# Tuning an antibody against UPF0102 protein D6832_07175

The target is UPF0102 protein D6832_07175 from Alphaproteobacteria, possibly just one domain of it, and the binder is an antibody Fv.

Target: MPFDALPHWPSGPGTRLARRRRGRRSQLAGHAAEAEVARHYERRGARILARRWRGRAGEIDLIAEDGGRVVFVEVRLRRSHAEAAESIGPAKLARLTAAAEEYLGRAFGHSGVPARIDAALVDRLGRIRILPGILPA

Starting binder: VH: QVQLQESGPGLVKPSETLSLTCSVSGGSKENIIVTWIRQPPGKGLEWVGYIYGDVLTYYNPSLKSRITISVAPSKNHFSLELTSMTAADTAVYYCARGLSEGERYYQYWGQGTLVTVSS VL: DIVMTQSPVSLPVTPGEPASISCNSSQSLLAGFGINYLDWYLQKPGQSPKLMIYLASNRAFGVPDRFSGSGSGTDFTLKISRVEAEDVGVYYCMQTAQLPMTFGPGTRVDIK

Modelled complex:
């Protein structure tokens, strides 16, 4: 199913059931976007090391190895790539960086491993745009 | 090999809008950070802002309400617009970029273009 | 904003002798993955800035090995082991750890 077919759930007065359905659909859309992003990296020769990895500082959507570098991927699903890019704020970047360093410490014994953080921007049509090496906050 | 060249007016009247173009040839075009930096005569360097690919722009807060940075669809031409010019905006304006995607250390610079604000 | 300072303001040198320039930041430039986001540029008279050192210690393409960078956190140094006449100009440090990106005020290197 293409991401452009995923439901757009408008805000409105809700019941507990309506709020549950919106939460489930949003979670399912996020998982589908992450899966498509993982396939995108794999088609480009990367190997997926972890999905939804949880550290003390936060959760990392995807972790891949690409060309001898560990790539930590933040997946953002929005109406457009520009909206997705703008949704990644300094506080989120700081938490993501801390979680990434925790992963490297656990997996390799230190955080000096070649690594970067990418934003994977997914629009409402499911089109993926990768911004490699986004600036840590 | 990557080459950059700034072009635009050398003289701008106070309160008018500056429009500069950075022409970029060579090198990769995907997800490149192209930045604008200015230097008032005899003074130091000031970061103006940058565009990351064609999706993210960041501006110096000191200029934020007056700046627009954009890119042509071909990604060969980058524009800087700065409104409400004053004498304080007199400077040499440079565009610069890295070699590869996402690089924020600038290996390649244009020659710079002097913009004078004068009545 | 991260404030960058440099010392000395002016550095007269004799060719063949070493030179050292300091750069300090008001906040740590040591960011994720053990990387210091500090670069050094040389602006020769009448020219655009030229990248000399990136990420604290890496020489840019074409930069002679007499140039080296060191430091971490808030304190950084550019060294020239044997100054040559072509090394004259203004040296700027620049931080890219936090927006807005900011430059130091420059150190002028001149032949005595």
């Amino acid at each position: 199913m293409p991401f452009d077919a995923l439901p757009h759930w408008p805000s409105g007065p809700g019941t507990r059931l309506a709020r549950r359905r919106r939460g489930r659909r949003s979670q399912l859309a996020g998982h589908a976007a992450e899966a498509e992003v993982a396939r995108h990296y794999e088609r480009r020769g990367a190997r997926i090391l972890a999905r939804r990895w949880r550290g003390r500082a936060g959760e990392i959507d995807l972790i891949a190895e690409d060309g001898g570098r560990v790539v930590f991927v933040e997946v953002r699903l929005r109406r457009s790539h520009a909206e997705a890019a703008e949704s990644i704020g300094p506080a989120k970047l700081a938490r993501l960086t801390a979680a990434a360093e925790e992963y490297l410490g656990r997996a390799f014994g230190h955080s000096g491993v070649p690594a970067r953080i990418d934003a994977a921007l997914v629009d409402r049509l499911g089109r993926i745009r990768i911004l490699p090496g986004i600036l840590p906050a | 090999q990557v080459q950059l060249q700034e072009s635009g007016p050398g003289l701008v009247k106070p309160s008018e809008t500056l429009s500069l173009t950075c022409s970029v040839s060579g090198g990769s075009k995907e997800n490149i950070i192209v930045t604008w930096i200015r230097q008032p005569p005899g003074k130091g360097l000031e970061w103006v802002g940058y565009i990351y690919g064609d999706v993210l722009t960041y501006y110096n807060p000191s200029l934020k309400s007056r700046i627009t940075i954009s890119v042509a669809p071909s990604k060969n031409h980058f524009s800087l617009e700065l409104t409400s010019m004053t004498a304080a905006d007199t400077a040499v304006y440079y565009c610069a970029r890295g070699l590869s995607e996402g690089e924020r250390y600038y290996q390649y610079w244009g020659q710079g273009t002097l913009v004078t604000v004068s009545s | 904003d991260i404030v960058m300072t440099q010392s000395p303001v002016s550095l007269p040198v004799t060719p063949g002798e070493p030179a050292s320039i300091s750069c300090n930041s008001s906040q740590s430039l040591l960011a994720g993955f053990g990387i210091n986001y500090l670069d050094w540029y040389l602006q020769k008279p009448g020219q655009s800035p030229k990248l000399m050192i990136y990420l604290a210690s890496n020489r840019a393409f074409g930069v002679p090995d007499r140039f080296s960078g060191s430091g971490s956190g808030t304190d950084f140094t550019l060294k020239i082991s044997r100054v040559e006449a072509e090394d004259v100009g203004v040296y700027y440090c620049m931080q890219t750890a936090q927006l807005p990106m900011t430059f130091g005020p420059g150190t002028r290197v001149d032949i005595k």

The site spans helical residues between H81 and L104, strand residues including R69, F72, A115 to I117 and R129 to P132, and the tail ending at A137. Target residues carry no prefix, while H: and L: mark the antibody's heavy and light chains, each numbered sequentially.

Every structure and binding effect here is a model's prediction, and none is an experimental measurement. Each round mutates the baseline, the best design so far. The first baseline is the starting binder, which has no reliable modelled pose.

## Round 1: H:R104Q

With H:R104Q, the binder likely ranks below the baseline. This CDR-H3 position trades a positive charge for a shorter, neutral amide. Neither version docks convincingly, so contacts cannot explain the drop, and the arginine stays.

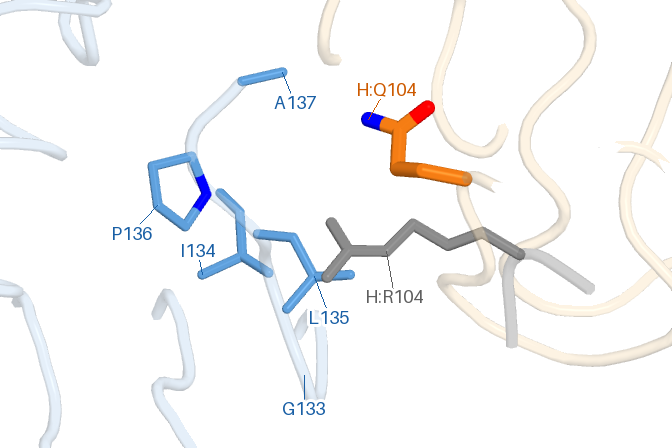
H:R104Q near target G133 to A137, with the old side chain gray, the new one orange and the target blue. These views use one predicted model apiece and draw its polar contacts as dashes; the description keeps to bonds found in a majority of the models.

## Round 2: H:R104Q + L:A97V

For H:R104Q + L:A97V, the predicted call is worse. Adding a branched valine in CDR-L3 does not rescue the glutamine variant, and there is still no dependable pose to interpret. Both mutations are dropped.

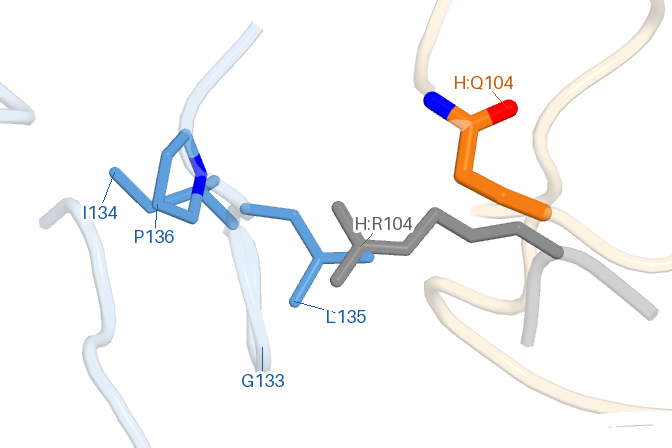
H:R104Q beside target G133, I134, L135 and P136.

## Round 3: L:L99N

Checked in silico, L:L99N looks like an upgrade. A greasy CDR-L3 leucine becomes a polar asparagine, and the complex now settles into a pose. L:N99 makes no lasting target contact here, so the benefit may be indirect, perhaps through the loop's shape. This becomes the baseline.

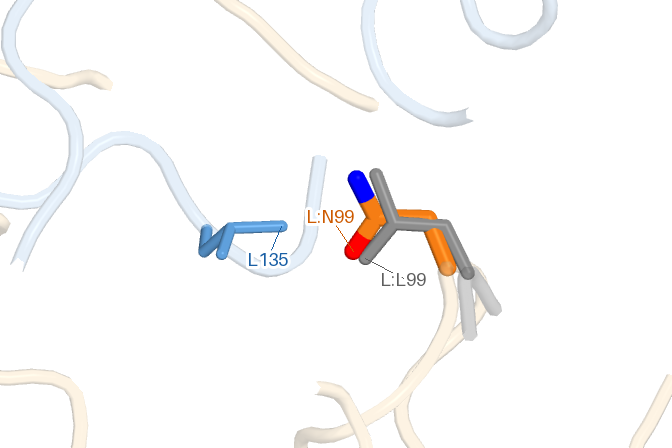
L:L99N with target L135.

## Round 4: H:L56I

The H:L56I variant is expected to associate with the target far less readily than the baseline. H:L56 in CDR-H2 rests against A85, and with isoleucine the pose becomes uncertain. The two are isomers, but isoleucine branches closer to the backbone, which suggests that shape matters here beyond greasiness. Leucine stays.

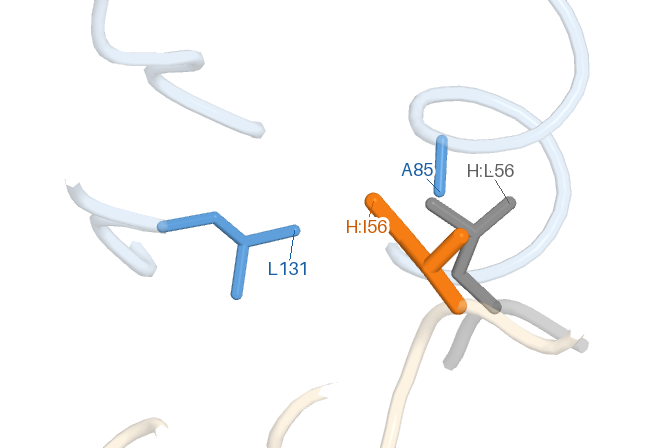
H:L56I with target A85 and L131.

## Round 5: H:Y52P + H:Y58H

H:Y52P + H:Y58H greatly loosens the binder's predicted grip. In CDR-H2, H:Y52 lies against L131 and hydrogen-bonds to the backbone of P132, while H:Y58 only grazes A137. The variant has no trustworthy pose. Proline lacks tyrosine's reach and hydroxyl, making it the likelier culprit, but the mutations are not separated. Neither is kept.

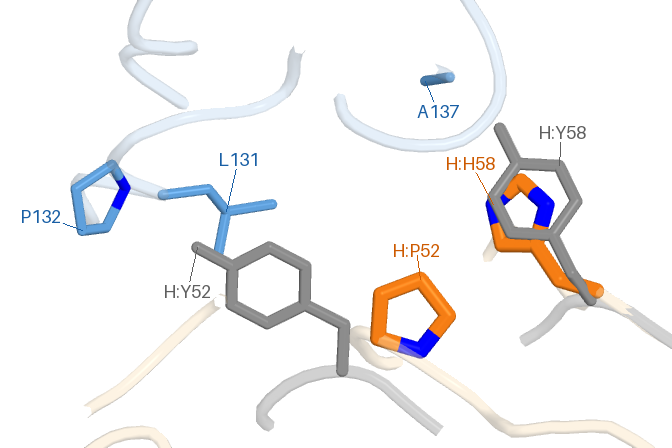
H:Y52P + H:Y58H laid onto the earlier design's pose, with target L131, P132 and A137.

## Round 6: H:Y52S + L:T96V

Against the baseline, H:Y52S + L:T96V is predicted to leave a far poorer binder. Serine keeps a hydroxyl but is probably too short to replace the tyrosine's contacts with L131 and P132. L:T96 in CDR-L3 merely brushes P136, though its replacement may contribute. The pose again dissolves, and the pair is discarded.

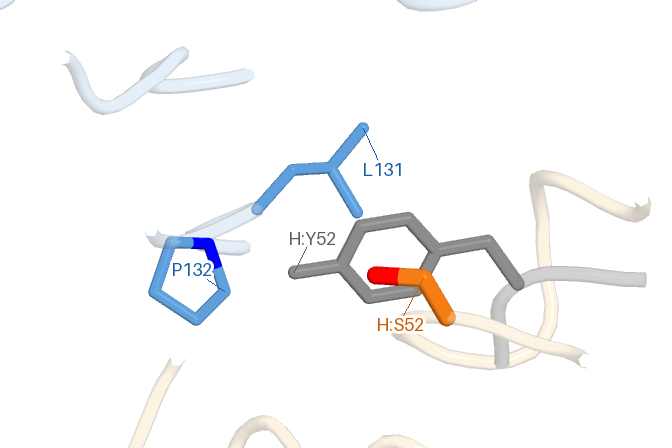
H:Y52S with target L131 and P132.

## Round 7: L:F33L

With L:F33L, the binder likely falls below the baseline. L:F33 in CDR-L1 nestles among F72, A100, E101, L104, A115, R116, I117 and L135, and its backbone hydrogen-bonds to E101. The leucine variant has no clear pose, plausibly because a smaller side chain underfills this largely hydrophobic pocket. Phenylalanine stays.

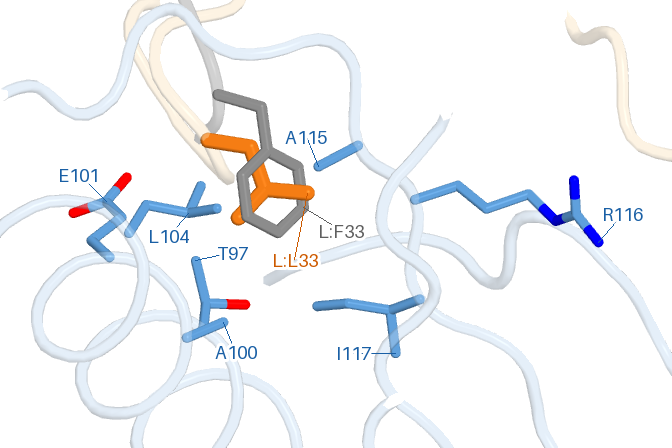
L:F33L among target A100, E101, L104, A115 and I117.

## Round 8: H:E103R + L:A31F

For H:E103R + L:A31F, the computed call is far better. Neither original residue holds a steady contact. The new L:F31 in CDR-L1 lies on T97 and P136, while H:R103 in CDR-H3 sits near R69, a like charge that would ordinarily repel.

Elsewhere, H:E101 gains salt bridges to R69 and R116, and H:N31 loses hydrogen bonds to R129 and the I130 backbone. This round alone cannot divide the credit. Both mutations enter the baseline.

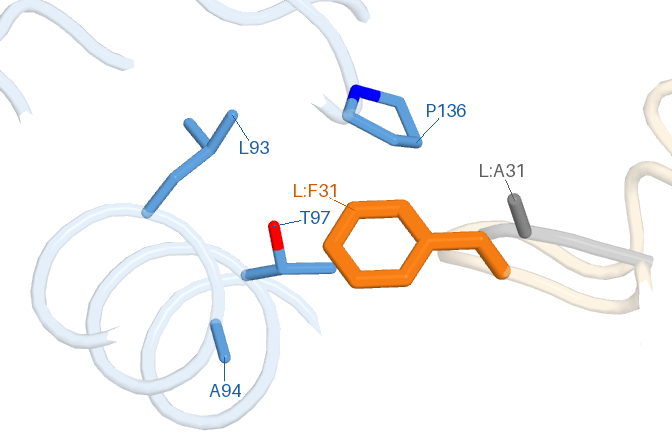
L:A31F with target L93, A94, T97 and P136.

## Round 9: H:N31F + L:Q98H

In silico, H:N31F + L:Q98H looks like a major downgrade. H:N31 in CDR-H1 sits against P132, while L:Q98 in CDR-L3 has no regular target partner. The variant cannot be placed with confidence. A bulky ring might crowd P132, but the histidine could also be responsible. Both are dropped.

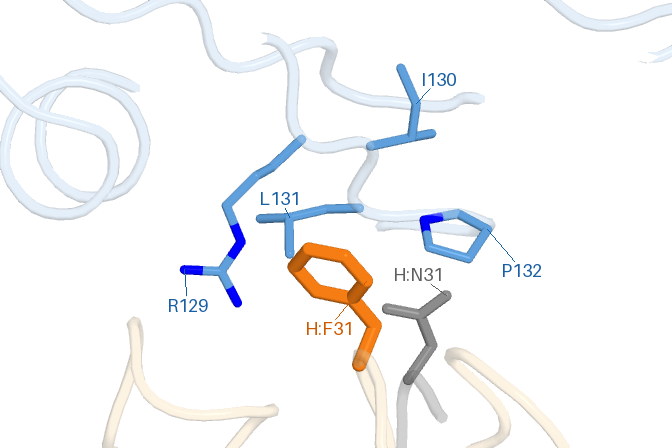
H:N31F beside target R129 to P132.

## Round 10: L:Y37F

The L:Y37F variant is predicted to associate less readily than the baseline. Either ring at this CDR-L1 position leans on L135, so the target contacts do not explain the loss. The missing hydroxyl may help organize the antibody's own loops. Tyrosine stays.

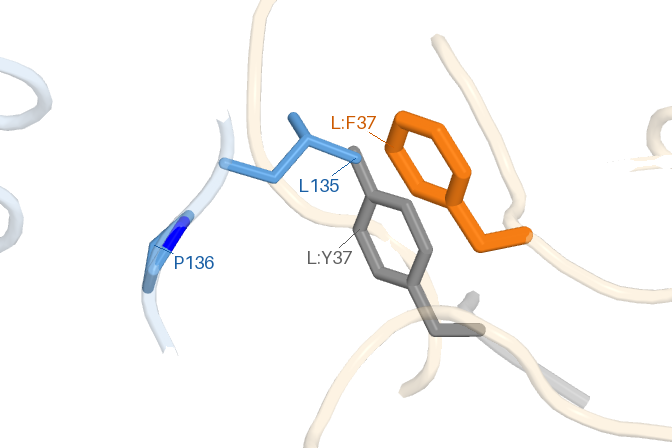
L:Y37F with target L135 and P136.

## Round 11: L:F31A

L:F31A leaves the modelled grip about as it was. The contacts with T97 and P136 disappear, while H:L56 picks up L131. The baseline keeps its phenylalanine.

This reversal isolates H:E103R, which appears to carry the gain in round 8. One possibility is that replacing a nearby negative charge helps H:E101 settle against the target's arginines, outweighing any repulsion from R69.

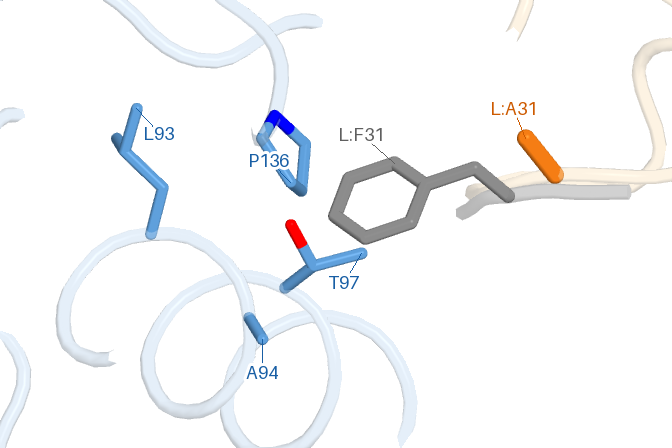
L:F31A with target L93, A94, T97 and P136.

## Round 12: H:Y58K

Against the baseline, H:Y58K is predicted to make a better binder. The tyrosine rests on A137, whereas the lysine has no persistent target contact. H:Y50 now lies against A137 and hydrogen-bonds to its backbone, and H:R104 gains a hydrogen bond to the G133 backbone. Removing the ring may let the tail seat better against these residues. The lysine joins the baseline.

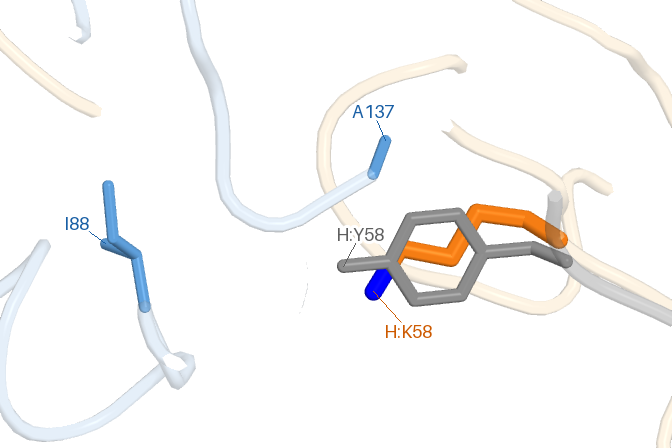
H:Y58K with target I88 and A137.

## Round 13: H:E101A + L:F33G

With H:E101A + L:F33G, the binder likely ranks far below the baseline. Alanine cannot form H:E101's salt bridges with R69 and R116, and offers less surface to P132. Glycine leaves no side chain for the L:F33 pocket. No reliable pose survives, and either loss could be costly. Neither mutation is kept.

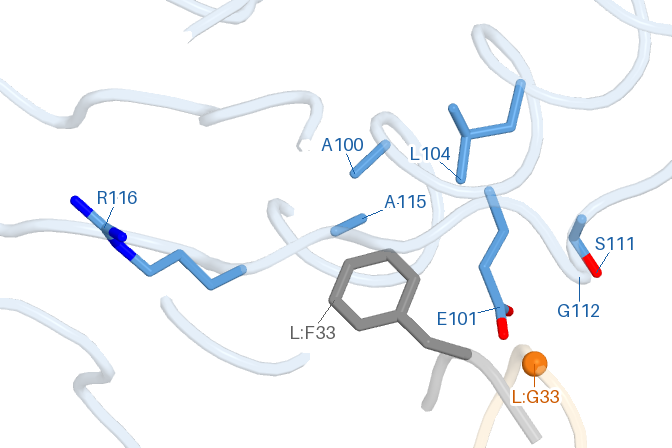
L:F33G laid onto the earlier design's pose, with target A100, E101, L104 and A115.

## Round 14: L:F33L + L:M101V

For L:F33L + L:M101V, the predicted call is far worse. Leucine keeps the backbone hydrogen bond to target E101 and touches A115, R116 and L135, but loses the packing against F72, A100, E101, L104 and I117. In CDR-L3, the shorter valine gives up methionine's contact with A137.

H:Y50 also lets go of A137, and H:E101 loses its bridge to R69. New hydrogen bonds from H:N31 to R129 and the I130 backbone, and from H:R104 to the L135 backbone, evidently do not compensate. The result fits round 7's underfilled pocket, though the valine may add to the damage. Both are dropped.

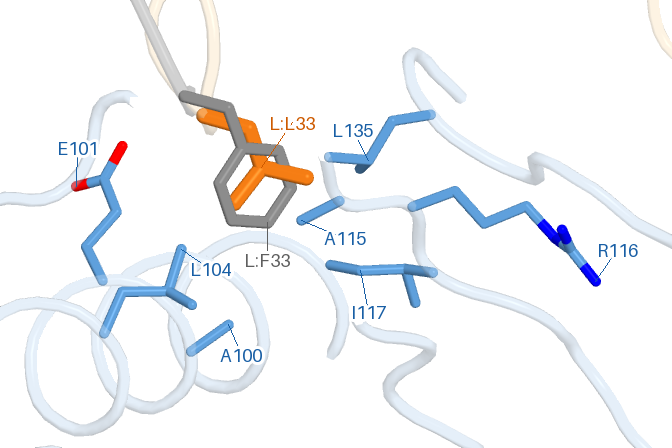
L:F33L among target A100, L104, A115, R116, I117 and L135.

## Round 15: L:F31A

Checked in silico on the current baseline, L:F31A looks like a wash. The ring touches A94, T97, L135 and P136, while alanine reaches only P136. H:Y50 loses A137, H:V55 gains A82, L:F33 gains R116, and H:R104 swaps packing on L135 for a hydrogen bond to its backbone. The interface seems able to adjust around the missing ring. The baseline is unchanged.

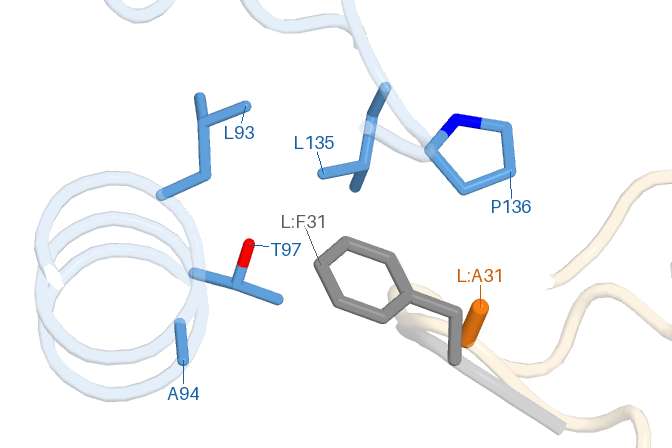
L:F31A with target A94, T97, L135 and P136.

## Round 16: L:A97F

The L:A97F variant is expected to associate about as readily as the baseline. Alanine skims P136 and A137, and with phenylalanine this position forms a backbone-to-backbone hydrogen bond with A137. That bond does not involve the ring itself and brings no clear benefit, so alanine stays.

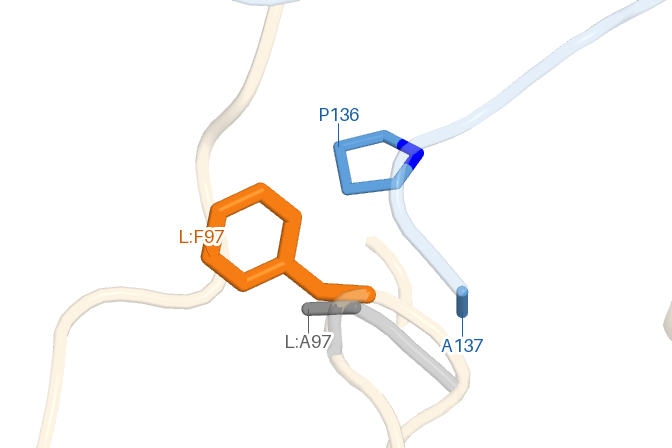
L:A97F with target P136 and A137.

## What this target wants

The best design is the baseline from round 12, carrying H:Y58K + H:E103R + L:A31F + L:L99N. It has a confidently modelled interface and is predicted to bind far better than the start.

Final binder: VH: QVQLQESGPGLVKPSETLSLTCSVSGGSKENIIVTWIRQPPGKGLEWVGYIYGDVLTKYNPSLKSRITISVAPSKNHFSLELTSMTAADTAVYYCARGLSEGRRYYQYWGQGTLVTVSS VL: DIVMTQSPVSLPVTPGEPASISCNSSQSLLFGFGINYLDWYLQKPGQSPKLMIYLASNRAFGVPDRFSGSGSGTDFTLKISRVEAEDVGVYYCMQTAQNPMTFGPGTRVDIK

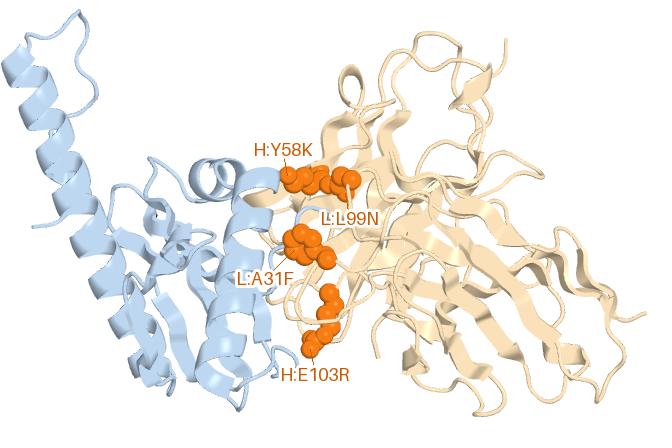
The final complex, with the target pale blue, the binder pale orange and side chains that differ from the start as orange spheres.

The predictions favor a full aromatic ring at L:F33, filling the pocket lined by F72, A100, L104, A115 and I117. In CDR-H2, they favor leucine at H:L56 against A85 and L131. They also support keeping H:Y52 against L131 and P132, and an acidic H:E101 facing R69 and R116, although those two were only changed alongside other mutations. H:D54 forms a further salt bridge, with R129, whose value is untested.

Along the tail, the favored arrangement has H:R104 and H:Y50 hydrogen-bonding to the target backbone, tyrosine at L:Y37 against L135, and L:M101 and the polar L:N99 against A137. H:K58 is preferred over tyrosine and H:R103 over glutamate, both apparently for indirect reasons.

The changes to avoid are shrinking L:F33, swapping H:L56 for isoleucine, removing the L:Y37 hydroxyl and replacing H:R104 with glutamine. Rings at L:F31 and L:A97 seem optional, since the contacts they bring do not improve predicted binding.